Student: The target is an immunity protein 63 domain-containing protein from Actinomycetes.

Target sequence: MAATEKTVLQVAWQMCDVARSLDLFDASVTPELLVDEGAVTTTGLWLRVGEERSDPRHPVLTDLGFSPNVSVMFELARSSEHSDQQDEMIRLASRLLERVAGDAVLHFQFEVIWLLRRSGEMSLNERDDLWTPHRLAAVSRPYRRTTHVFSDE

Starting minibinder: MREFDITEEELERRFHNVNDFWRFLRSEGFSEKEARRLLRRYFRDRFFSIFIPDPRSREERKKQ

This is the structural model for those sequences.
């Protein structure tokens, strides 16, 4: 197994453990399924873990200074109230990042950075409509309220 | 911006997620700005990602 495939699967194991601990995955969801097709939580949030190839033009590399290798992907359900699934996503992301060390970015569709962890420091976007008091309470580690952006150039 | 048209059904069949669609658009020559606009058009503000680097240290990646 290539080193990249091994690291993707390792992250998928951690995500499965996190989601099970929150009662969001049933017993049928395996890390392999999460990598292959993705899986839906009990509330309808879709998750997948995959390889993220970093090329010289990748926005995370050019704008944030690190080379992504693994992506954890979330897709909100079409018929669901997005705020509830965003709350769920934040709980999942916060717990995952406690288990997976190093740099990380949570972003909306390559447009809005919600969370950046860089050199051991965590930054949460300054918009209160993104980081409500409820969502801030889900983040157990120290953080700063600082907005990072992708360049449009 | 170049015209790009695909049904939601075809989109879901050809692309498993926003990241796959993003890479496709970039490979087709769409700029970052154009690609983000197409993501919003077709994915309707529903998609998030966490990106992380290779979790192995530089030293671990070089081990024999």
């Amino acid at each position: 197994m290539a080193a990249t495939e091994k690291t993707v699967l390792q992250v998928a194991w951690q995500m499965c453990d996190v989601a099970r601990s929150l009662d969001l995955f049933d017993a049928s969801v395996t890390p392999e399924l999460l990598v292959d097709e993705g899986a839906v939580t009990t509330t309808g949030l879709w998750l997948r873990v995959g390889e993220e190839r970093s090329d010289p033009r990748h926005p995370v590399l050019t704008d944030l200074g690190f080379s992504p290798n693994v992506s954890v992907m979330f897709e909100l359900a079409r018929s669901s109230e997005h705020s509830d699934q965003q709350d769920e996503m934040i709980r999942l992301a916060s717990r995952l990042l406690e288990r997976v060390a190093g740099d990380a970015v949570l972003h909306f569709q390559f447009e809005v950075i919600w969370l950046l962890r860089r050199s051991g420091e965590m930054s949460l976007n300054e918009r209160d409509d993104l980081w409500t008091p409820h969502r801030l309470a889900a983040v157990s580690r120290p953080y700063r309220r600082t907005t990072h952006v992708f360049s449009d150039e | 911006m170049r015209e790009f048209d695909i049904t939601e059904e075809e989109l879901e069949r050809r692309f498993h997620n926003v990241n796959d669609f993003w890479r496709f658009l970039r490979s087709e020559g769409f700029s970052e700005k154009e690609a983000r606009r197409l993501l919003r058009r077709y994915f309707r503000d529903r998609f998030f990602s966490i990106f992380i680097p290779d979790p192995r240290s530089r030293e671990e990646r070089k081990k024999q």

All structures here are computed, and so is every verdict on whether a change strengthens, weakens or maintains binding. What happens with E8Q and R36L in the binder?

Tutor: The modelled interface deteriorates. Both replacements remove a salt bridge: binder E8 pairs with target R78, and binder R36 with target D152. The variant has no reliable pose, so its new contacts are unknown.

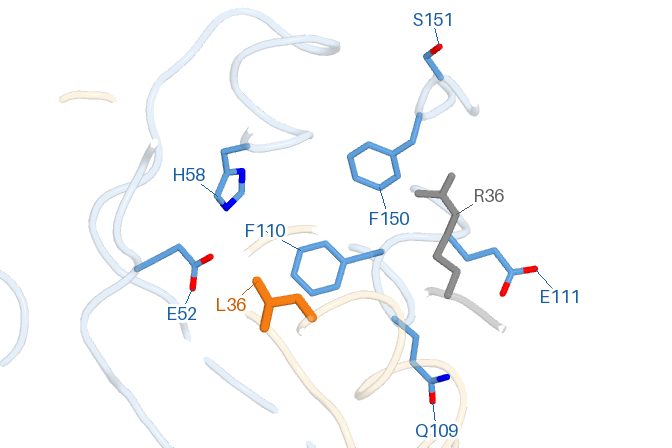
R36L near target F110 and E111, with the variant overlaid on the earlier pose (old side chain gray, new orange, target residues blue). In every panel, a dashed line is a polar contact in that particular model; only those that persist from model to model count as bonds in the text.

Student: What about R23Q with F48H?

Tutor: Again the modelled interface deteriorates, and placement is uncertain. Binder R23 pairs with target E52, while binder F48, on the strand, nestles among target F74, L76, M89, F108 and W114. Smaller, polar histidine may suit that greasy pocket poorly, though the lost charge could also matter.

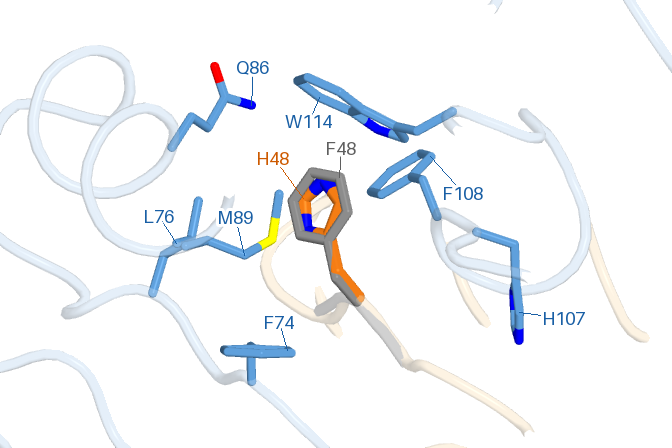
F48H among target F74, L76, M89 and W114.

Student: And N17M, F47D and F51Y together?

Tutor: The modelled interface deteriorates sharply, leaving no trustworthy pose. Originally, binder N17 touches target M73, binder F47 lies against target E75, and binder F51 sits among target V60, P68, H107 and F110. Aspartate could repel that glutamate, or tyrosine's hydroxyl could crowd its site.

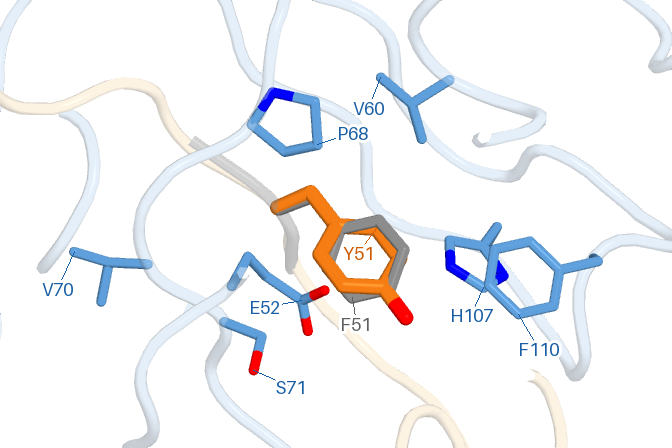
F51Y near target V60, P68, H107 and F110.

Student: How do N17R, F48Y and I52L fare?

Tutor: They make the modelled interface deteriorate. Binder I52 starts against target V11, V70 and A104, where leucine's different branching might fit less well. Without a dependable pose, I cannot separate that from the new charge at binder position 17 or the hydroxyl at 48.

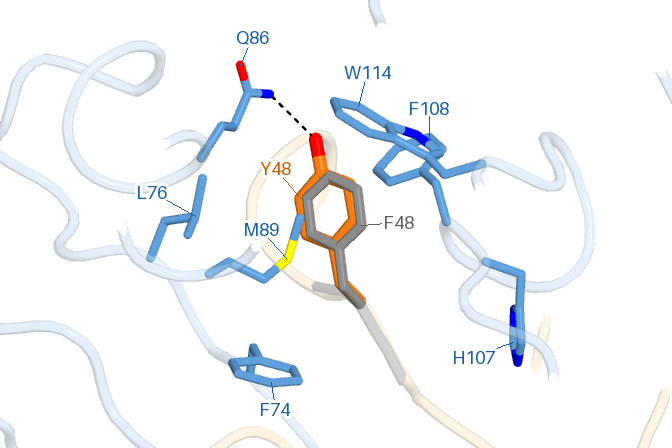
F48Y near target F74, Q86 and F108.

Student: Suppose F48Y comes with E32V instead.

Tutor: The modelled interface improves greatly, making this the running best. Binder Y48 keeps phenylalanine's hydrophobic contacts and adds a hydrogen bond to target Q86. On the third helix, binder E32 sits near the like charge of target D63, whereas valine rests against target D152. Both the added bond and the relieved repulsion plausibly help.

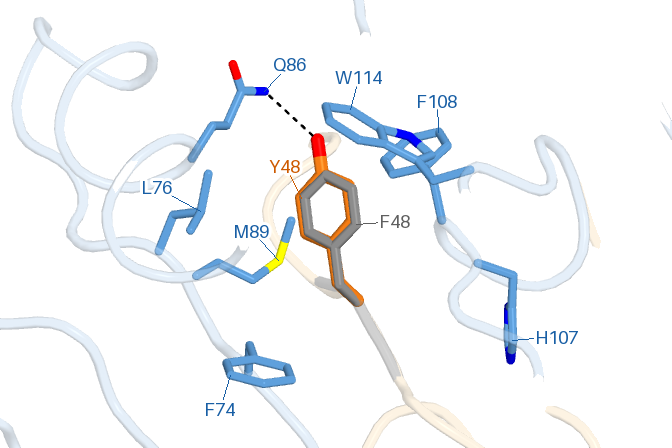
F48Y with target Q86, F74, L76 and W114.

Student: Building on that, what do E8Q, K33R and F47H do?

Tutor: The modelled interface holds steady, so the running best stays. Binder H47 retains the backbone bonds to target Q109, and position 33 only grazes target D152 either way. Binder Q8 loses the salt bridge to target R78, suggesting that it is dispensable.

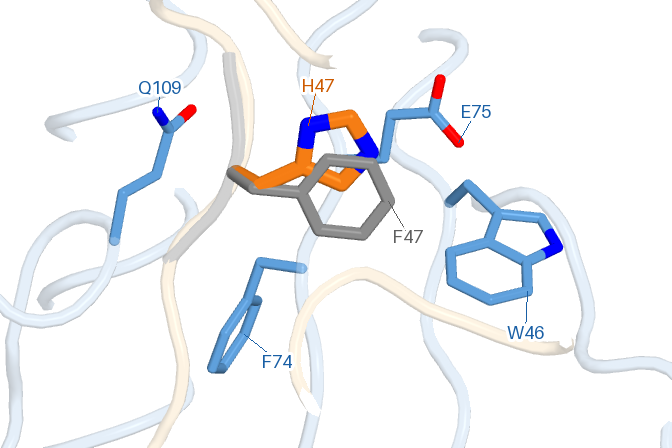
F47H beside target W46, E75 and Q109.

Student: What about E12R and S49T?

Tutor: They leave the modelled interface about level and are not kept. Binder R12 gains a salt bridge to target E75 but approaches positive R78, perhaps cancelling the benefit. Binder T49 preserves the backbone pairing with target H107 and also touches target S71.

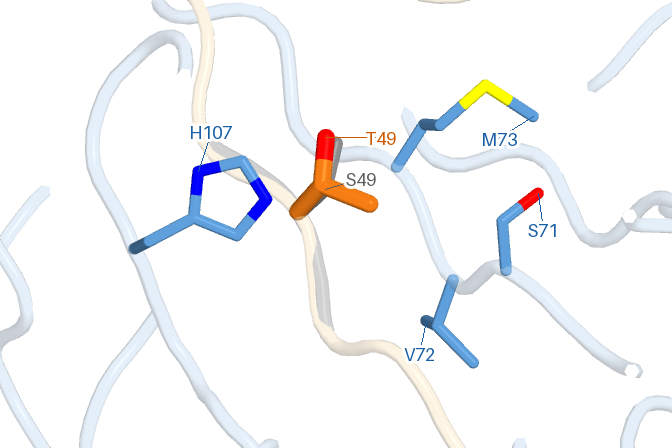
S49T near target S71 and H107.

Student: And F47L with P53G?

Tutor: Here the modelled interface improves, and both join the running best. Binder L47 still contacts target Q109 but gives up target W46 and E75. Just past the strand, binder G53 trades proline's contacts with target F66 and D103 for a backbone hydrogen bond to D103. Glycine's flexibility and free amide may allow that pairing. Elsewhere, binder N17 and N19 gain hydrogen bonds to target E52 and D55, respectively.

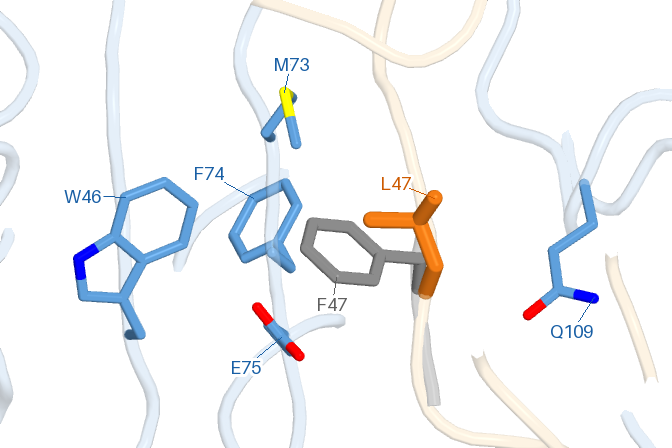
F47L near target W46, E75 and Q109.

Student: What if S49T is paired with P55E?

Tutor: The modelled interface is essentially unchanged, and neither is carried forward. Binder T49 holds target H107 as serine does. Binder E55 abandons proline's contacts with target T7, V11 and V70 and merely brushes A101 and G102, so those contacts appear optional.

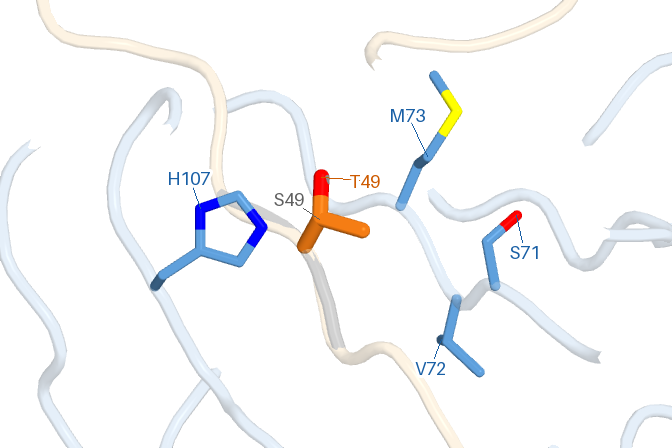
S49T beside target H107 and M73.

Student: How about R44K, L47F and G53L?

Tutor: That combination makes the modelled interface deteriorate. Binder K44 keeps its backbone bond to target Q109, binder F47 regains target W46 and E75, and binder L53 reaches target F66 while still pairing with D103. However, the hydrogen bonds from binder N17 and N19 disappear. Added bulk may shift the fit.

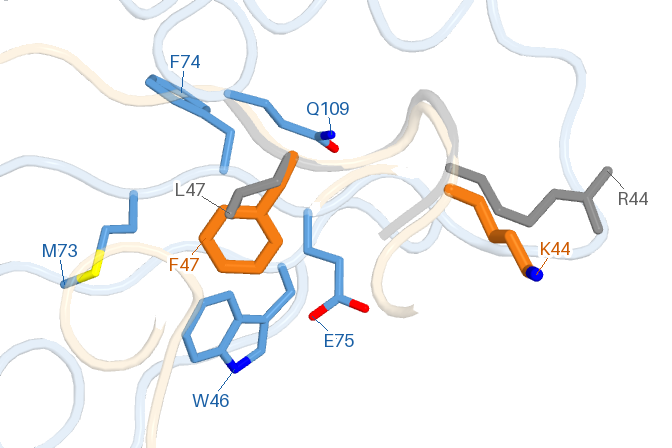
L47F and R44K near target W46, E75 and Q109.

Student: What comes of E8D and F51Q?

Tutor: The modelled interface deteriorates. Binder Q51 hydrogen-bonds to target E52, H58 and H107, but loses the ring's contacts with target V60 and F110. Binder D8 lets go of target R78. Since an earlier variant tolerates losing that bridge, I suspect polar bonds are a poor substitute for the aromatic ring.

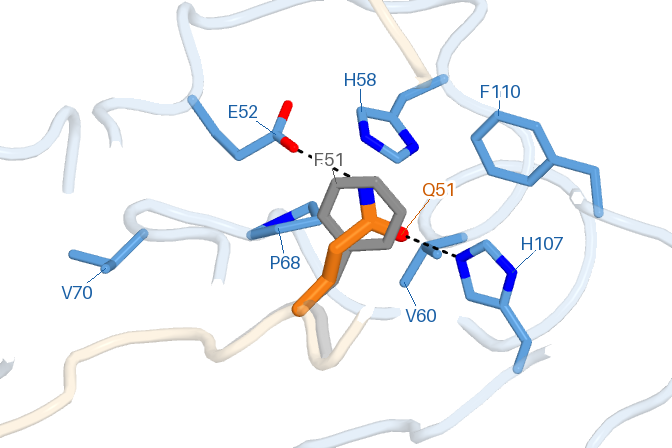
F51Q among target E52, H58, V60 and H107.

Student: And L39K with I52Y?

Tutor: A large deterioration of the modelled interface follows. Binder K39 adds a salt bridge to target E111 beyond leucine's contact with Q109. Binder Y52 extends from target V100 to L97 and A104. Those local gains don't explain the result, but binder E8, H16 and N17 lose polar contacts, perhaps because the binder shifts to accommodate the replacements.

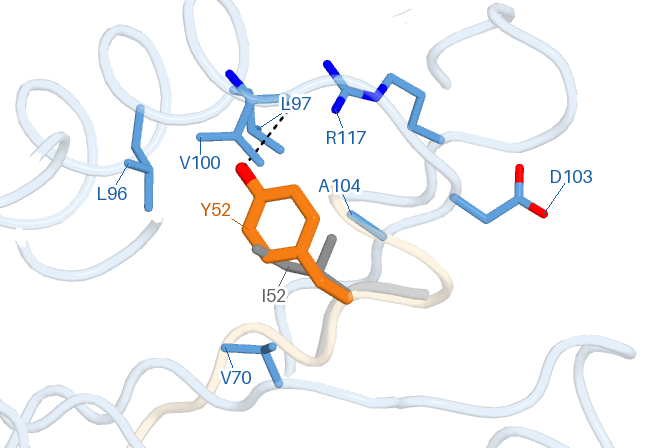
I52Y near target L97, V100 and A104.

Student: What do R36H and Y48W give?

Tutor: The modelled interface deteriorates badly. Shorter binder H36 loses the salt bridge to target D152 and the bond to target S151's backbone. Binder W48 touches more of its pocket but forfeits the hydrogen bond to target Q86. Either loss could contribute, and tryptophan may be too big.

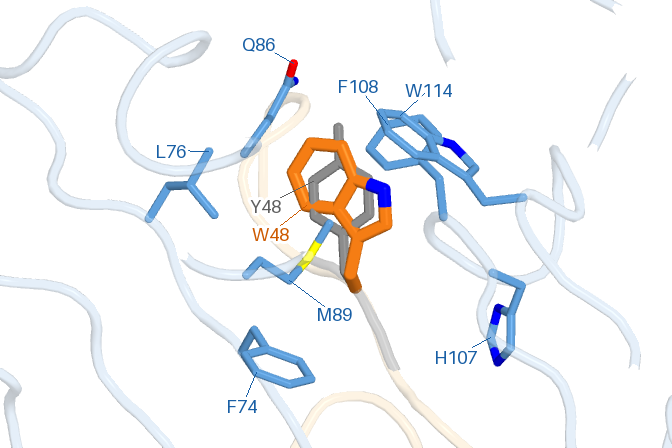
Y48W among target F74, Q86, M89 and F108.

Student: How does L47F do alongside S49A?

Tutor: There is a steep deterioration in the modelled interface. Binder F47 adds contact with target E75, and binder A49 retains target H107, so local contacts offer little explanation. Alanine is a weaker strand former than serine or threonine, which might matter, and binder H16, N19 and R44 lose hydrogen bonds.

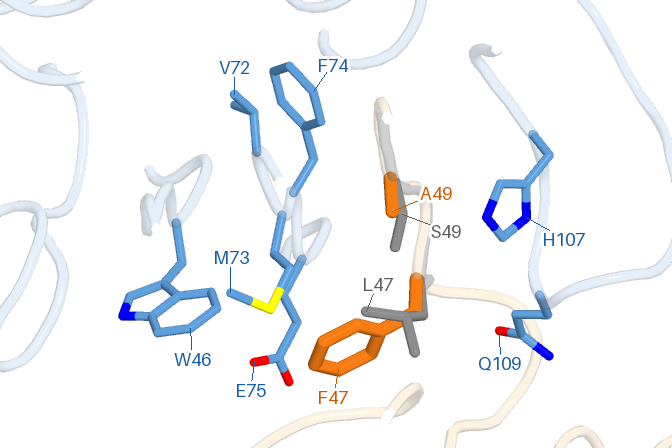
L47F and S49A near target E75, H107 and Q109.

Student: What about V18T and R56K?

Tutor: The modelled interface deteriorates markedly. On the second helix, binder T18 touches target F110 just as valine does, while binder K56 loses only a glancing contact with target A101. A hydroxyl beside that ring may be unfavorable, but the contacts hardly account for so large a drop.

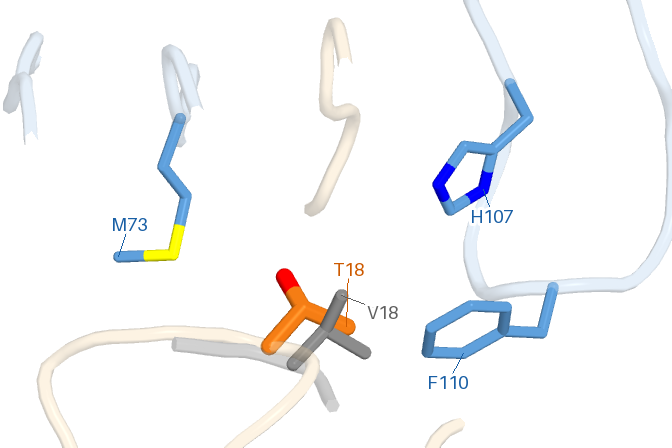
V18T near target F110, H107 and M73.

Student: And tyrosines there, V18Y and N19Y?

Tutor: With those, the modelled interface deteriorates. Both keep target F110. Binder Y18 adds a hydrogen bond to target H107, and binder Y19 keeps its bond to target D55 while reaching E52 and P59. Binder R23 leaves target D55 and nears positive target R53, so the rings may displace the helix.

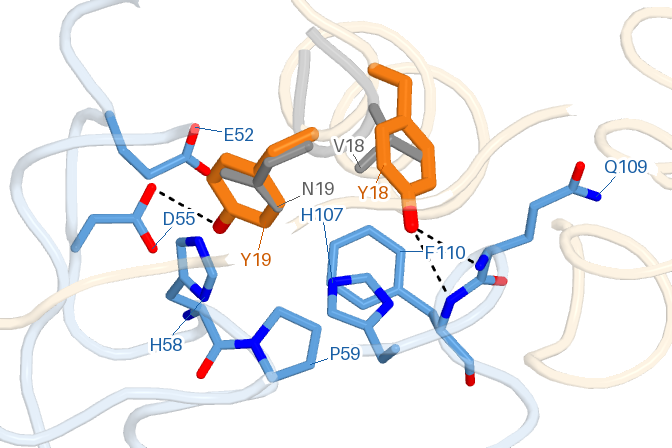
N19Y and V18Y near target D55, H107 and F110.

Student: What happens with E8S, R23W and F43Q?

Tutor: The modelled interface deteriorates severely. Binder W23 spreads beyond arginine's contacts with target D55 and R57 to R53, H58 and P59, while binder N19 loses its bond to target D55. Binder S8 releases target R78. Binder F43 scarcely meets the target, so its replacement might instead weaken the binder's own fold.

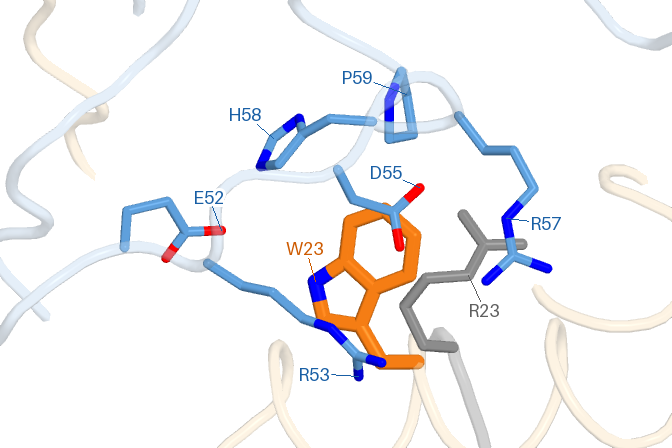
R23W beside target R53, D55, R57 and P59.

Student: And F43N with L47T?

Tutor: Once more, the modelled interface deteriorates substantially. Binder N43 skims target E75 and Q109 as phenylalanine does, and binder T47 still holds target Q109, though binder N19 loses target D55. Both variants that make position 43 polar fare poorly, hinting at a structural role, but neither isolates it.

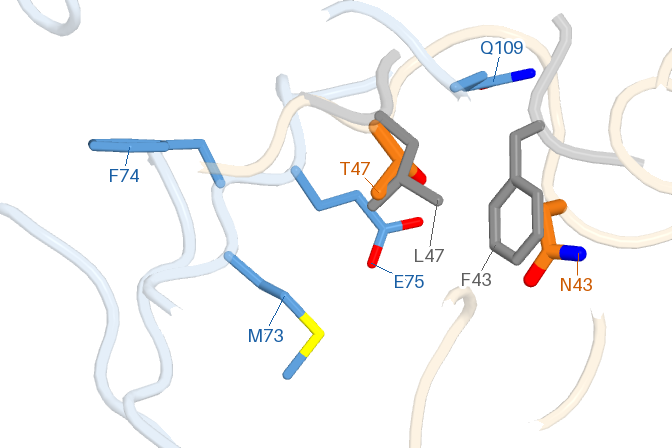
L47T and F43N near target E75 and Q109.

Student: What do E8R, R40Y and E60R do?

Tutor: The modelled interface improves, and this becomes the running best. Binder R8 now pairs with target E75, though it lies near its former partner, target R78. Binder Y40 gives up target F108 and a salt bridge to E111, only grazing Q109. Binder position 60 has no lasting target contact either way. Elsewhere, binder D45 gains a backbone bond to target H82, and binder I52 reaches target L97. These mixed changes don't identify a cause.

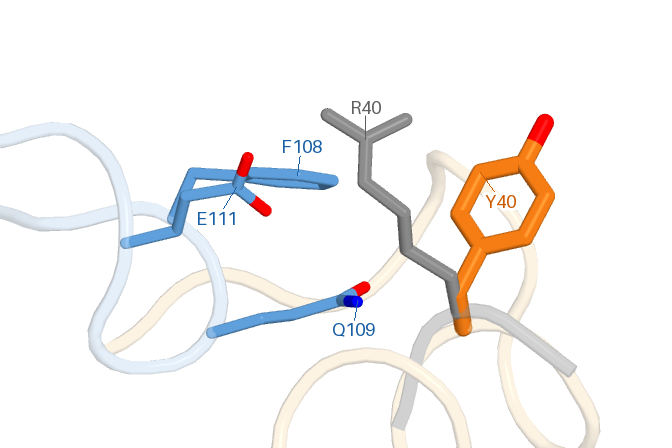
R40Y near target F108, Q109 and E111.

Student: Which design comes out best overall?

Tutor: That one, carrying E8R, E32V, R40Y, F47L, F48Y, P53G and E60R. Its modelled interface is confidently placed and greatly improved over the start.

Final sequence: MREFDITREELERRFHNVNDFWRFLRSEGFSVKEARRLLYRYFRDRLYSIFIGDPRSRERRKKQ

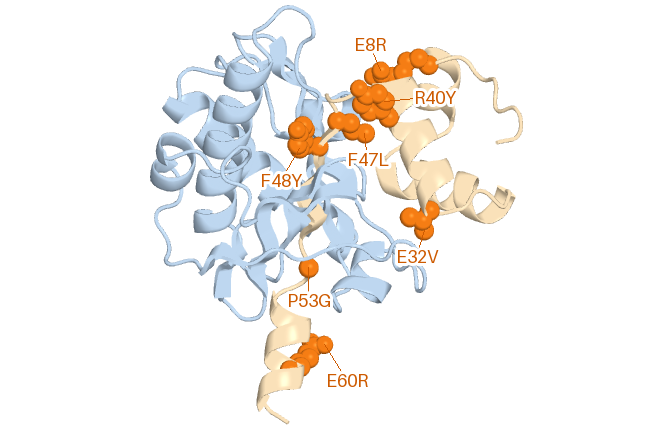
The whole final complex, with the target pale blue, the binder pale orange and side chains that differ from the start as orange spheres.

Student: So what does this target want from a binder?

Tutor: The predictions favor a strand, around binder positions 46 to 53, whose backbone pairs with target V70, V72, F74 and L76 on one side and D103, V105 and H107 on the other. Along it, they favor tyrosine at 48, filling a hydrophobic pocket while bonding to target Q86, phenylalanine at 51, and serine or threonine at 49. Leucine at 47 and glycine at 53 do well together. Isoleucines at 50 and 52 supply hydrophobic contact, although 50 is untested.

On the binder's helices, they favor V18 and N19 beside target F110, an uncharged residue at 32, and arginine at 36 reaching target D152.

Because replacements come in groups, the warnings are tentative: avoid polar residues at 43, glutamine at 51, and extra bulk at 18, 19, 23, 52 or 53. Additional contacts alone often fail to improve predicted binding.